Client: The target is a MarR family winged helix-turn-helix transcriptional regulator from uncultured Megasphaera sp.: MDHLQAGHFFGIINRRSQAFITWACQAWNLSYSEYITLMALYQNDGCSQNDLCASLQSDKAMTARNVKLLEEKGFVRREQSGADKRFKYLSLTDQALAVQGKLESILKSWTDCVSRGIDEATLAKALSIMQLVADNAVHSDFALVWPEGREQHEK

The starting antibody Fv is: VH: EVQLLESGPELVRLGASVKVSCKASGYTSTGGKMYWVKQSHGKSLEWIGYINLNPGRTSYNQKFKGKATLTVDKSSSTAFMHLNSLTSEDSAVYYCARKPFLKSGFKVNFYWGQGTSVTVSS VL: DIVMTQAAPSVPVTPGESVSISCRSSKSLLSVLGFIELYWFLQRPGQSPQLLIYRAFNRASGVPDRFSGSGSGTAFTLRISKVEAEDVGVYYCMQELESTGTFGGGTKLDVK

Consultant: All structures and binding changes here are computed predictions, not measurements.

Client: Numbering sequentially along the target, heavy chain (HC) and light chain (LC), what about HC threonine 30 to tyrosine, asparagine 54 to arginine and arginine 57 to tyrosine?

Consultant: This round is expected to hurt badly. Originally, HC Thr30 grazes target Gly46, HC Asn54 rests against target Gly46 and Tyr89, and HC Arg57 makes a salt bridge to target Asp45 and a hydrogen bond to Leu92's backbone. Tyrosine cannot replace that charge, but the variant has no reliable pose, so blame is uncertain.

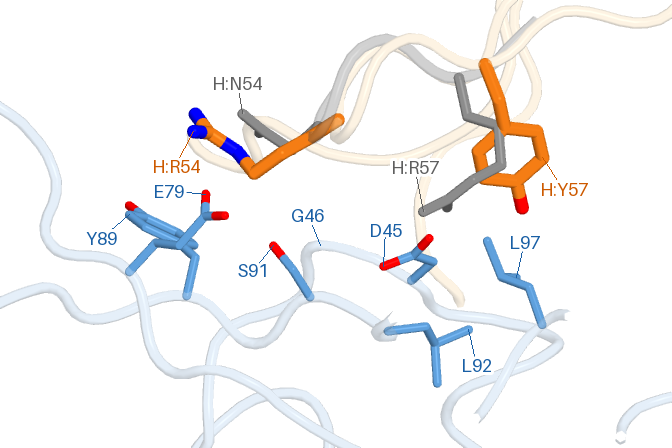
HC arginine 57 to tyrosine and asparagine 54 to arginine, old side chains gray and new orange, with target residues including Asp45 and Tyr89 in blue. These views use one predicted model apiece and draw its polar contacts as dashes; the text follows the consensus of the predictions, so the two can differ.

Client: And HC phenylalanine 101 to threonine, with LC phenylalanine 57 to glutamine and asparagine 58 to leucine?

Consultant: They are expected to hurt severely. HC Phe101 covers the target's Asn44 to Cys47 loop, LC Phe57 meets target Ala124 and Ser128, and LC Asn58 hydrogen-bonds to target Gln131. Removing both rings and the amide may undermine both patches, though the new contacts cannot be placed confidently.

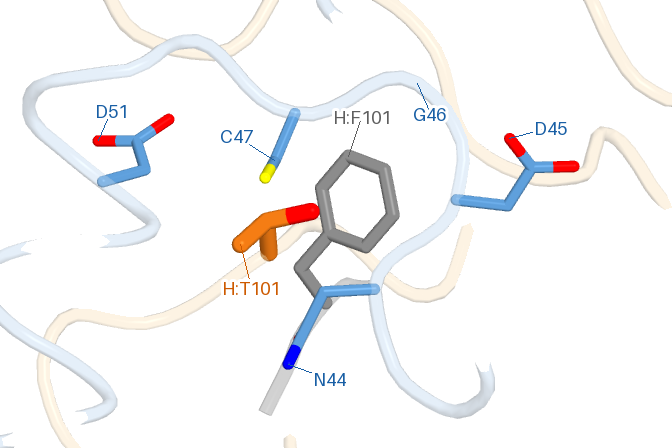
HC phenylalanine 101 to threonine, with target Asn44 through Cys47.

Client: What of HC glycine 31 to serine and serine 104 to glutamate, plus LC phenylalanine 57 to aspartate?

Consultant: Expect these to hurt greatly. Both original HC residues only brush the target, while LC Phe57 lies against its helix. Aspartate may suit that uncharged patch poorly, but without a dependable pose the cause stays open.

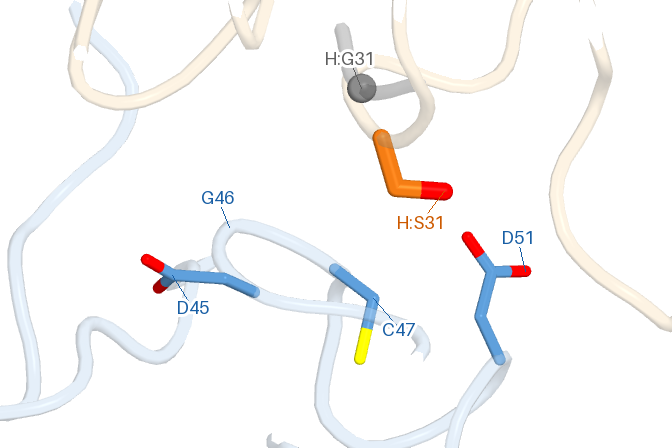
HC glycine 31 to serine, near target Gly46 and Asp51.

Client: How about LC phenylalanine 57 to isoleucine alone?

Consultant: Little change is expected, so the parent sequence stays. Isoleucine keeps target Ser128 but loses Ala124, while HC Ser29 gains a hydrogen bond to target Asp51. A smaller hydrophobic side chain apparently suffices.

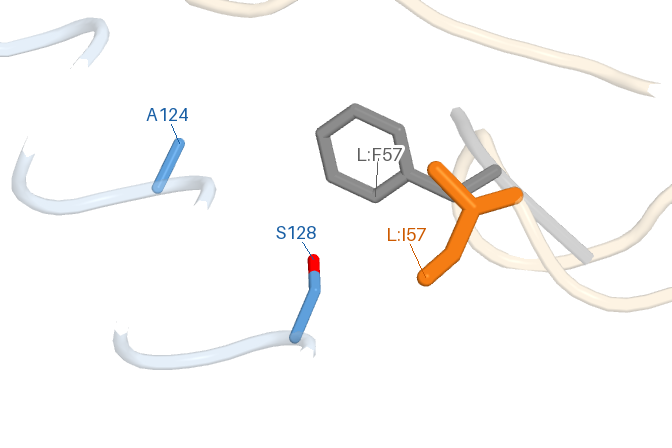
LC phenylalanine 57 to isoleucine, beside target Ala124 and Ser128.

Client: And HC leucine 102 to valine and serine 104 to asparagine, with LC phenylalanine 35 to tryptophan?

Consultant: Predicted binding holds about level, and none is kept. HC Val102 still skims target Asn44 and Ser55, LC Trp35 still skims target Gln131, and HC Asn104 loses contacts that were already faint.

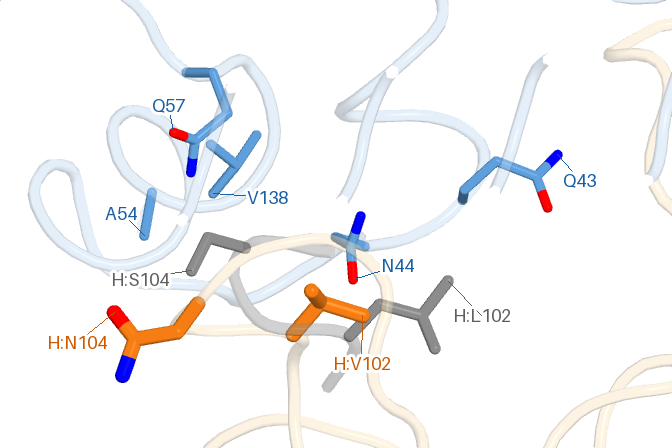
HC serine 104 to asparagine and leucine 102 to valine, near target Asn44, Ala54 and Gln57.

Client: What about HC arginine 57 to phenylalanine and phenylalanine 101 to glycine, with LC leucine 33 to aspartate?

Consultant: That combination is expected to hurt badly. It removes the salt bridge to target Asp45 and the ring covering that loop, and puts a charge where leucine met target Gln43. Any could contribute; no trustworthy pose emerges.

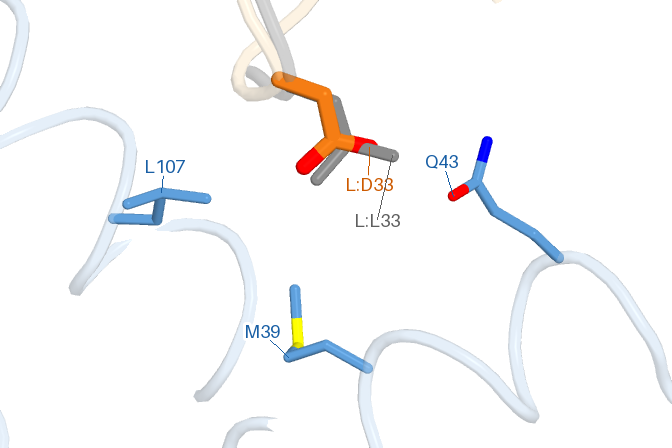
LC leucine 33 to aspartate, overlaid on the earlier pose with target Met39, Gln43 and Leu107.

Client: And HC phenylalanine 101 to proline by itself?

Consultant: It is expected to make little difference and is not adopted. Of the four target loop residues under the ring, proline retains only Cys47, so the ring seems dispensable, perhaps because proline's rigidity compensates.

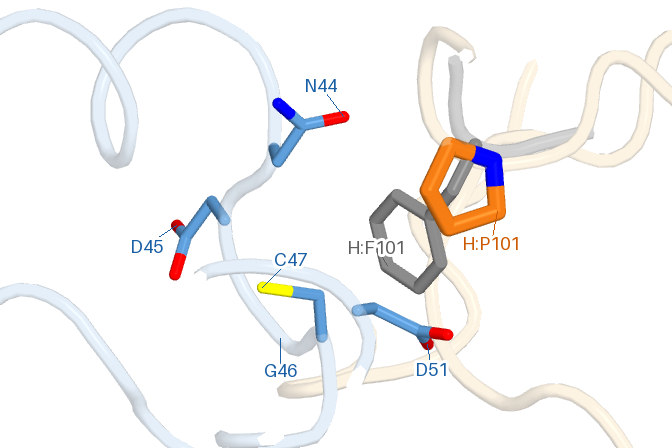
HC phenylalanine 101 to proline, with target Asn44 through Cys47.

Client: What does LC leucine 33 to tyrosine do?

Consultant: It is expected to help greatly, and joins the parent sequence. Leucine rested on target Gln43; tyrosine also reaches Met39 and Glu104, hydrogen-bonding to the latter. A broad ring with a hydroxyl tip plausibly suits this mix of nonpolar and acidic helix surface.

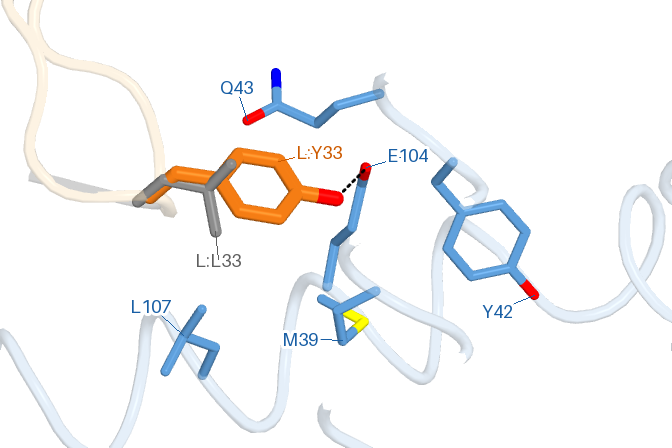
LC leucine 33 to tyrosine, among target Met39, Gln43 and Glu104.

Client: And next door, LC glycine 34 to threonine?

Consultant: This substitution is expected to hurt considerably. Glycine grazed target Leu127, whereas threonine finds no steady partner. LC Val32 trades target Glu104 and Lys108 for Thr111, and LC Tyr33 trades target Met39 for Leu107. Glycine probably permits a loop shape that branched threonine disturbs.

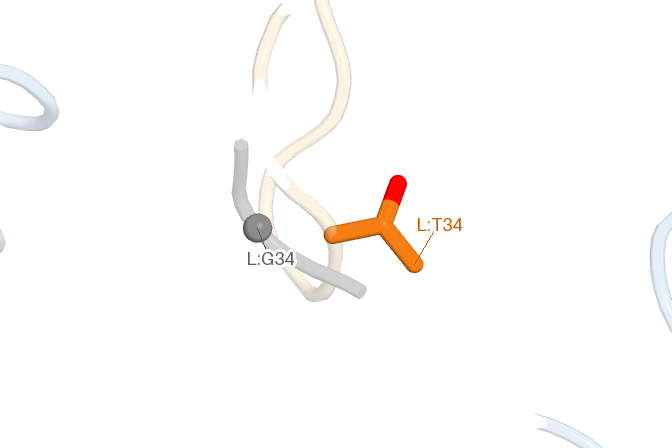
LC glycine 34 to threonine, with the old binder overlaid on the new pose.

Client: How about HC glycine 105 to alanine?

Consultant: The prediction is roughly neutral, leaving the parent sequence unchanged. Light contacts shift from target Gln57, Asp135, Val138 and His139 to Ser55 and Gln57. Hydrogen bonds to target Asp45 and Glu120 disappear elsewhere without evident cost.

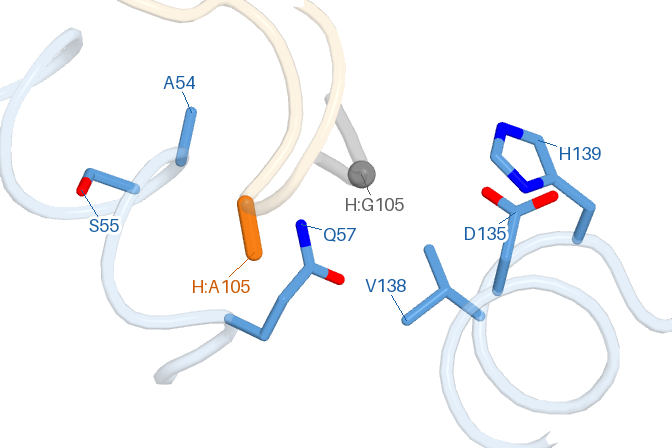
HC glycine 105 to alanine, near target Ser55, Gln57 and Val138.

Client: Suppose that substitution comes with HC proline 55 to threonine and LC arginine 55 to lysine?

Consultant: Together they are expected to help, and all three are kept. HC Pro55 brushed target Asp45 and Glu79; threonine brushes Asp45, Gly46, Tyr89 and Ser91. Neighbouring HC Asn54 gains hydrogen bonds with target Gly46 and Tyr89, perhaps because the backbone is freer. HC Ala105 only grazes target Ser55, and neither residue at LC 55 makes steady contact. Still, no single substitution can take the credit.

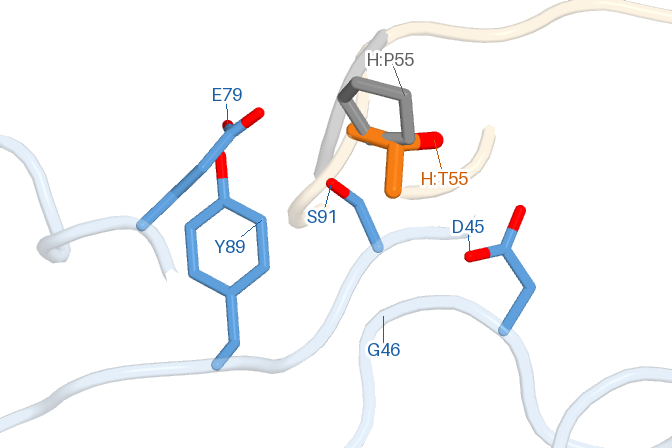
HC proline 55 to threonine, near target Asp45, Gly46 and Tyr89.

Client: What about HC threonine 55 to proline and leucine 102 to tyrosine, with LC tyrosine 33 to leucine?

Consultant: Expect this round to hurt sharply. LC Leu33 touches target Gln43 and Leu107 but loses Met39 and the Glu104 hydrogen bond. HC Tyr102 lacks leucine's backbone hydrogen bond to target Asn44. HC Pro55 meets target Ser91, while HC Asn54 loses its bond to target Tyr89. Undoing earlier gains probably contributes.

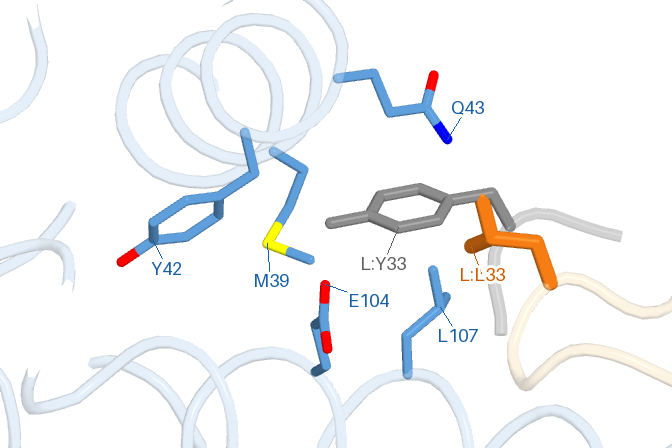
LC tyrosine 33 to leucine, among target Met39, Gln43, Glu104 and Leu107.

Client: And LC valine 32 to leucine?

Consultant: It is expected to hurt. Both side chains lie against target Glu104 and Lys108. Elsewhere, packing is gained at target Gln131 and Leu107 and lost between HC Leu102 and target Asn44, so the contacts offer no clear explanation.

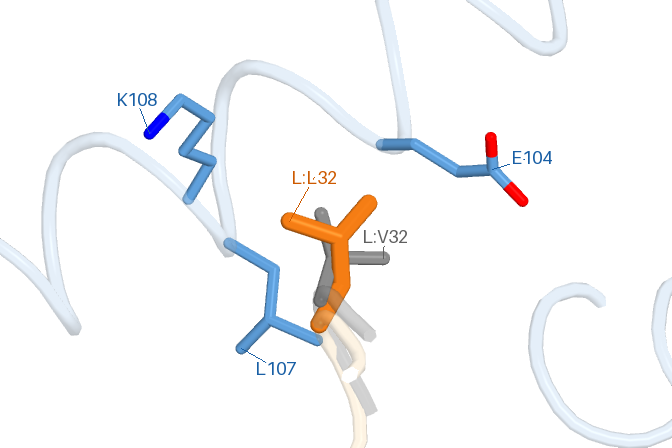
LC valine 32 to leucine, beside target Glu104 and Lys108.

Client: How does HC leucine 102 to proline fare?

Consultant: This is expected to help and enters the parent sequence. Proline gives up leucine's packing and backbone hydrogen bond at target Asn44, and HC Lys103 loses its salt bridge to target Asp51. However, HC Phe101 gains contact with target Asp45 and Asp51, and HC Ala105 bonds backbone to backbone with target Ala54. Proline may shape the loop to its neighbours' advantage.

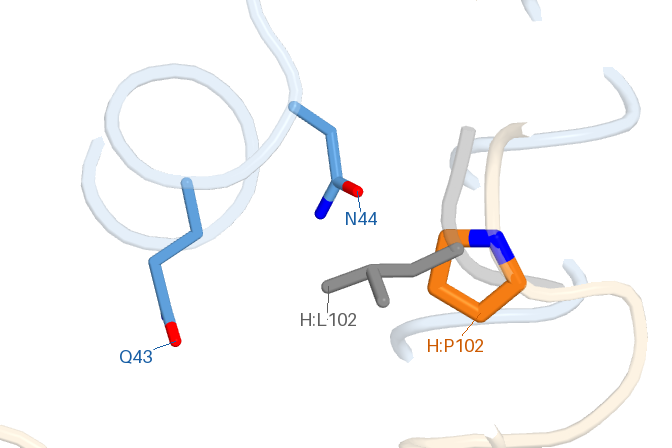
HC leucine 102 to proline, near target Gln43 and Asn44.

Client: And HC threonine 55 to arginine and phenylalanine 101 to leucine, with LC phenylalanine 35 to methionine?

Consultant: They are expected to hurt substantially. Where threonine simply rested on target Asp45, HC Arg55 adds a salt bridge, wider packing and a hydrogen bond to target Leu92. But HC Arg57 loses its own bond there, HC Leu101 covers less of the target loop, HC Ala105 loses its bond to target Ala54, and LC Met35 loosens from target Gln131. These losses may outweigh the gains.

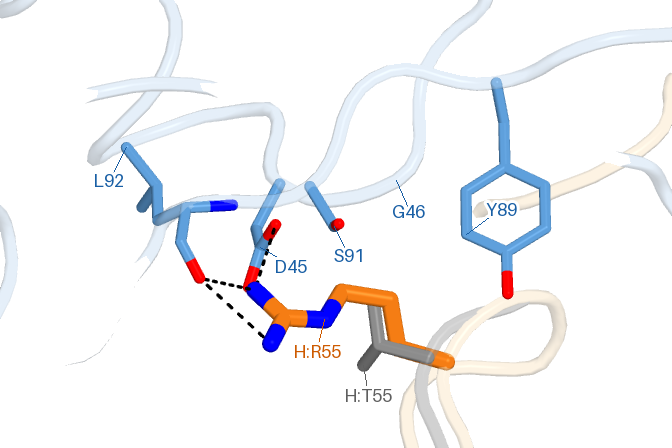
HC threonine 55 to arginine, near target Asp45, Tyr89 and Leu92.

Client: Which design comes out best?

Consultant: The one carrying LC Tyr33 and Lys55 with HC Thr55, Pro102 and Ala105, predicted to bind far better than the start: VH: EVQLLESGPELVRLGASVKVSCKASGYTSTGGKMYWVKQSHGKSLEWIGYINLNTGRTSYNQKFKGKATLTVDKSSSTAFMHLNSLTSEDSAVYYCARKPFPKSAFKVNFYWGQGTSVTVSS VL: DIVMTQAAPSVPVTPGESVSISCRSSKSLLSVYGFIELYWFLQRPGQSPQLLIYKAFNRASGVPDRFSGSGSGTAFTLRISKVEAEDVGVYYCMQELESTGTFGGGTKLDVK

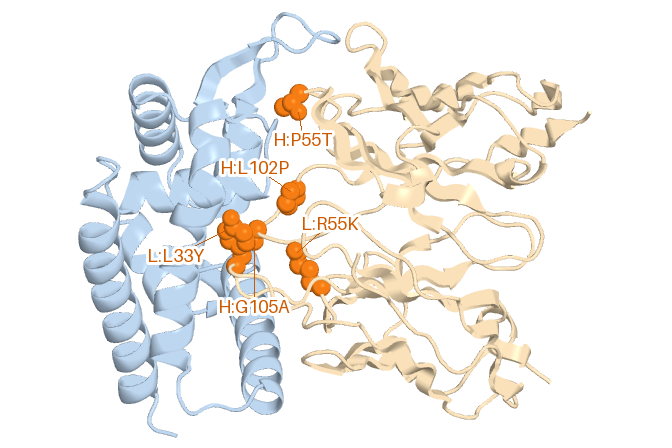
The final complex, target pale blue and binder pale orange, with changed side chains as orange spheres.

Client: What does this target want from a binder?

Consultant: The predictions most clearly favor tyrosine at LC 33, combining packing with a hydrogen bond to target Glu104, flanked by LC Val32 and Gly34. Around the target's Asp45 loop, they favor positively charged HC Arg57 and polar HC Asn54 and Thr55, though those positions change only in groups. They also favor proline at HC 102, and accept phenylalanine or proline at HC 101 and hydrophobic phenylalanine or isoleucine at LC 57. They argue against enlarging LC 32 or 34, and against stripping several established contacts at once.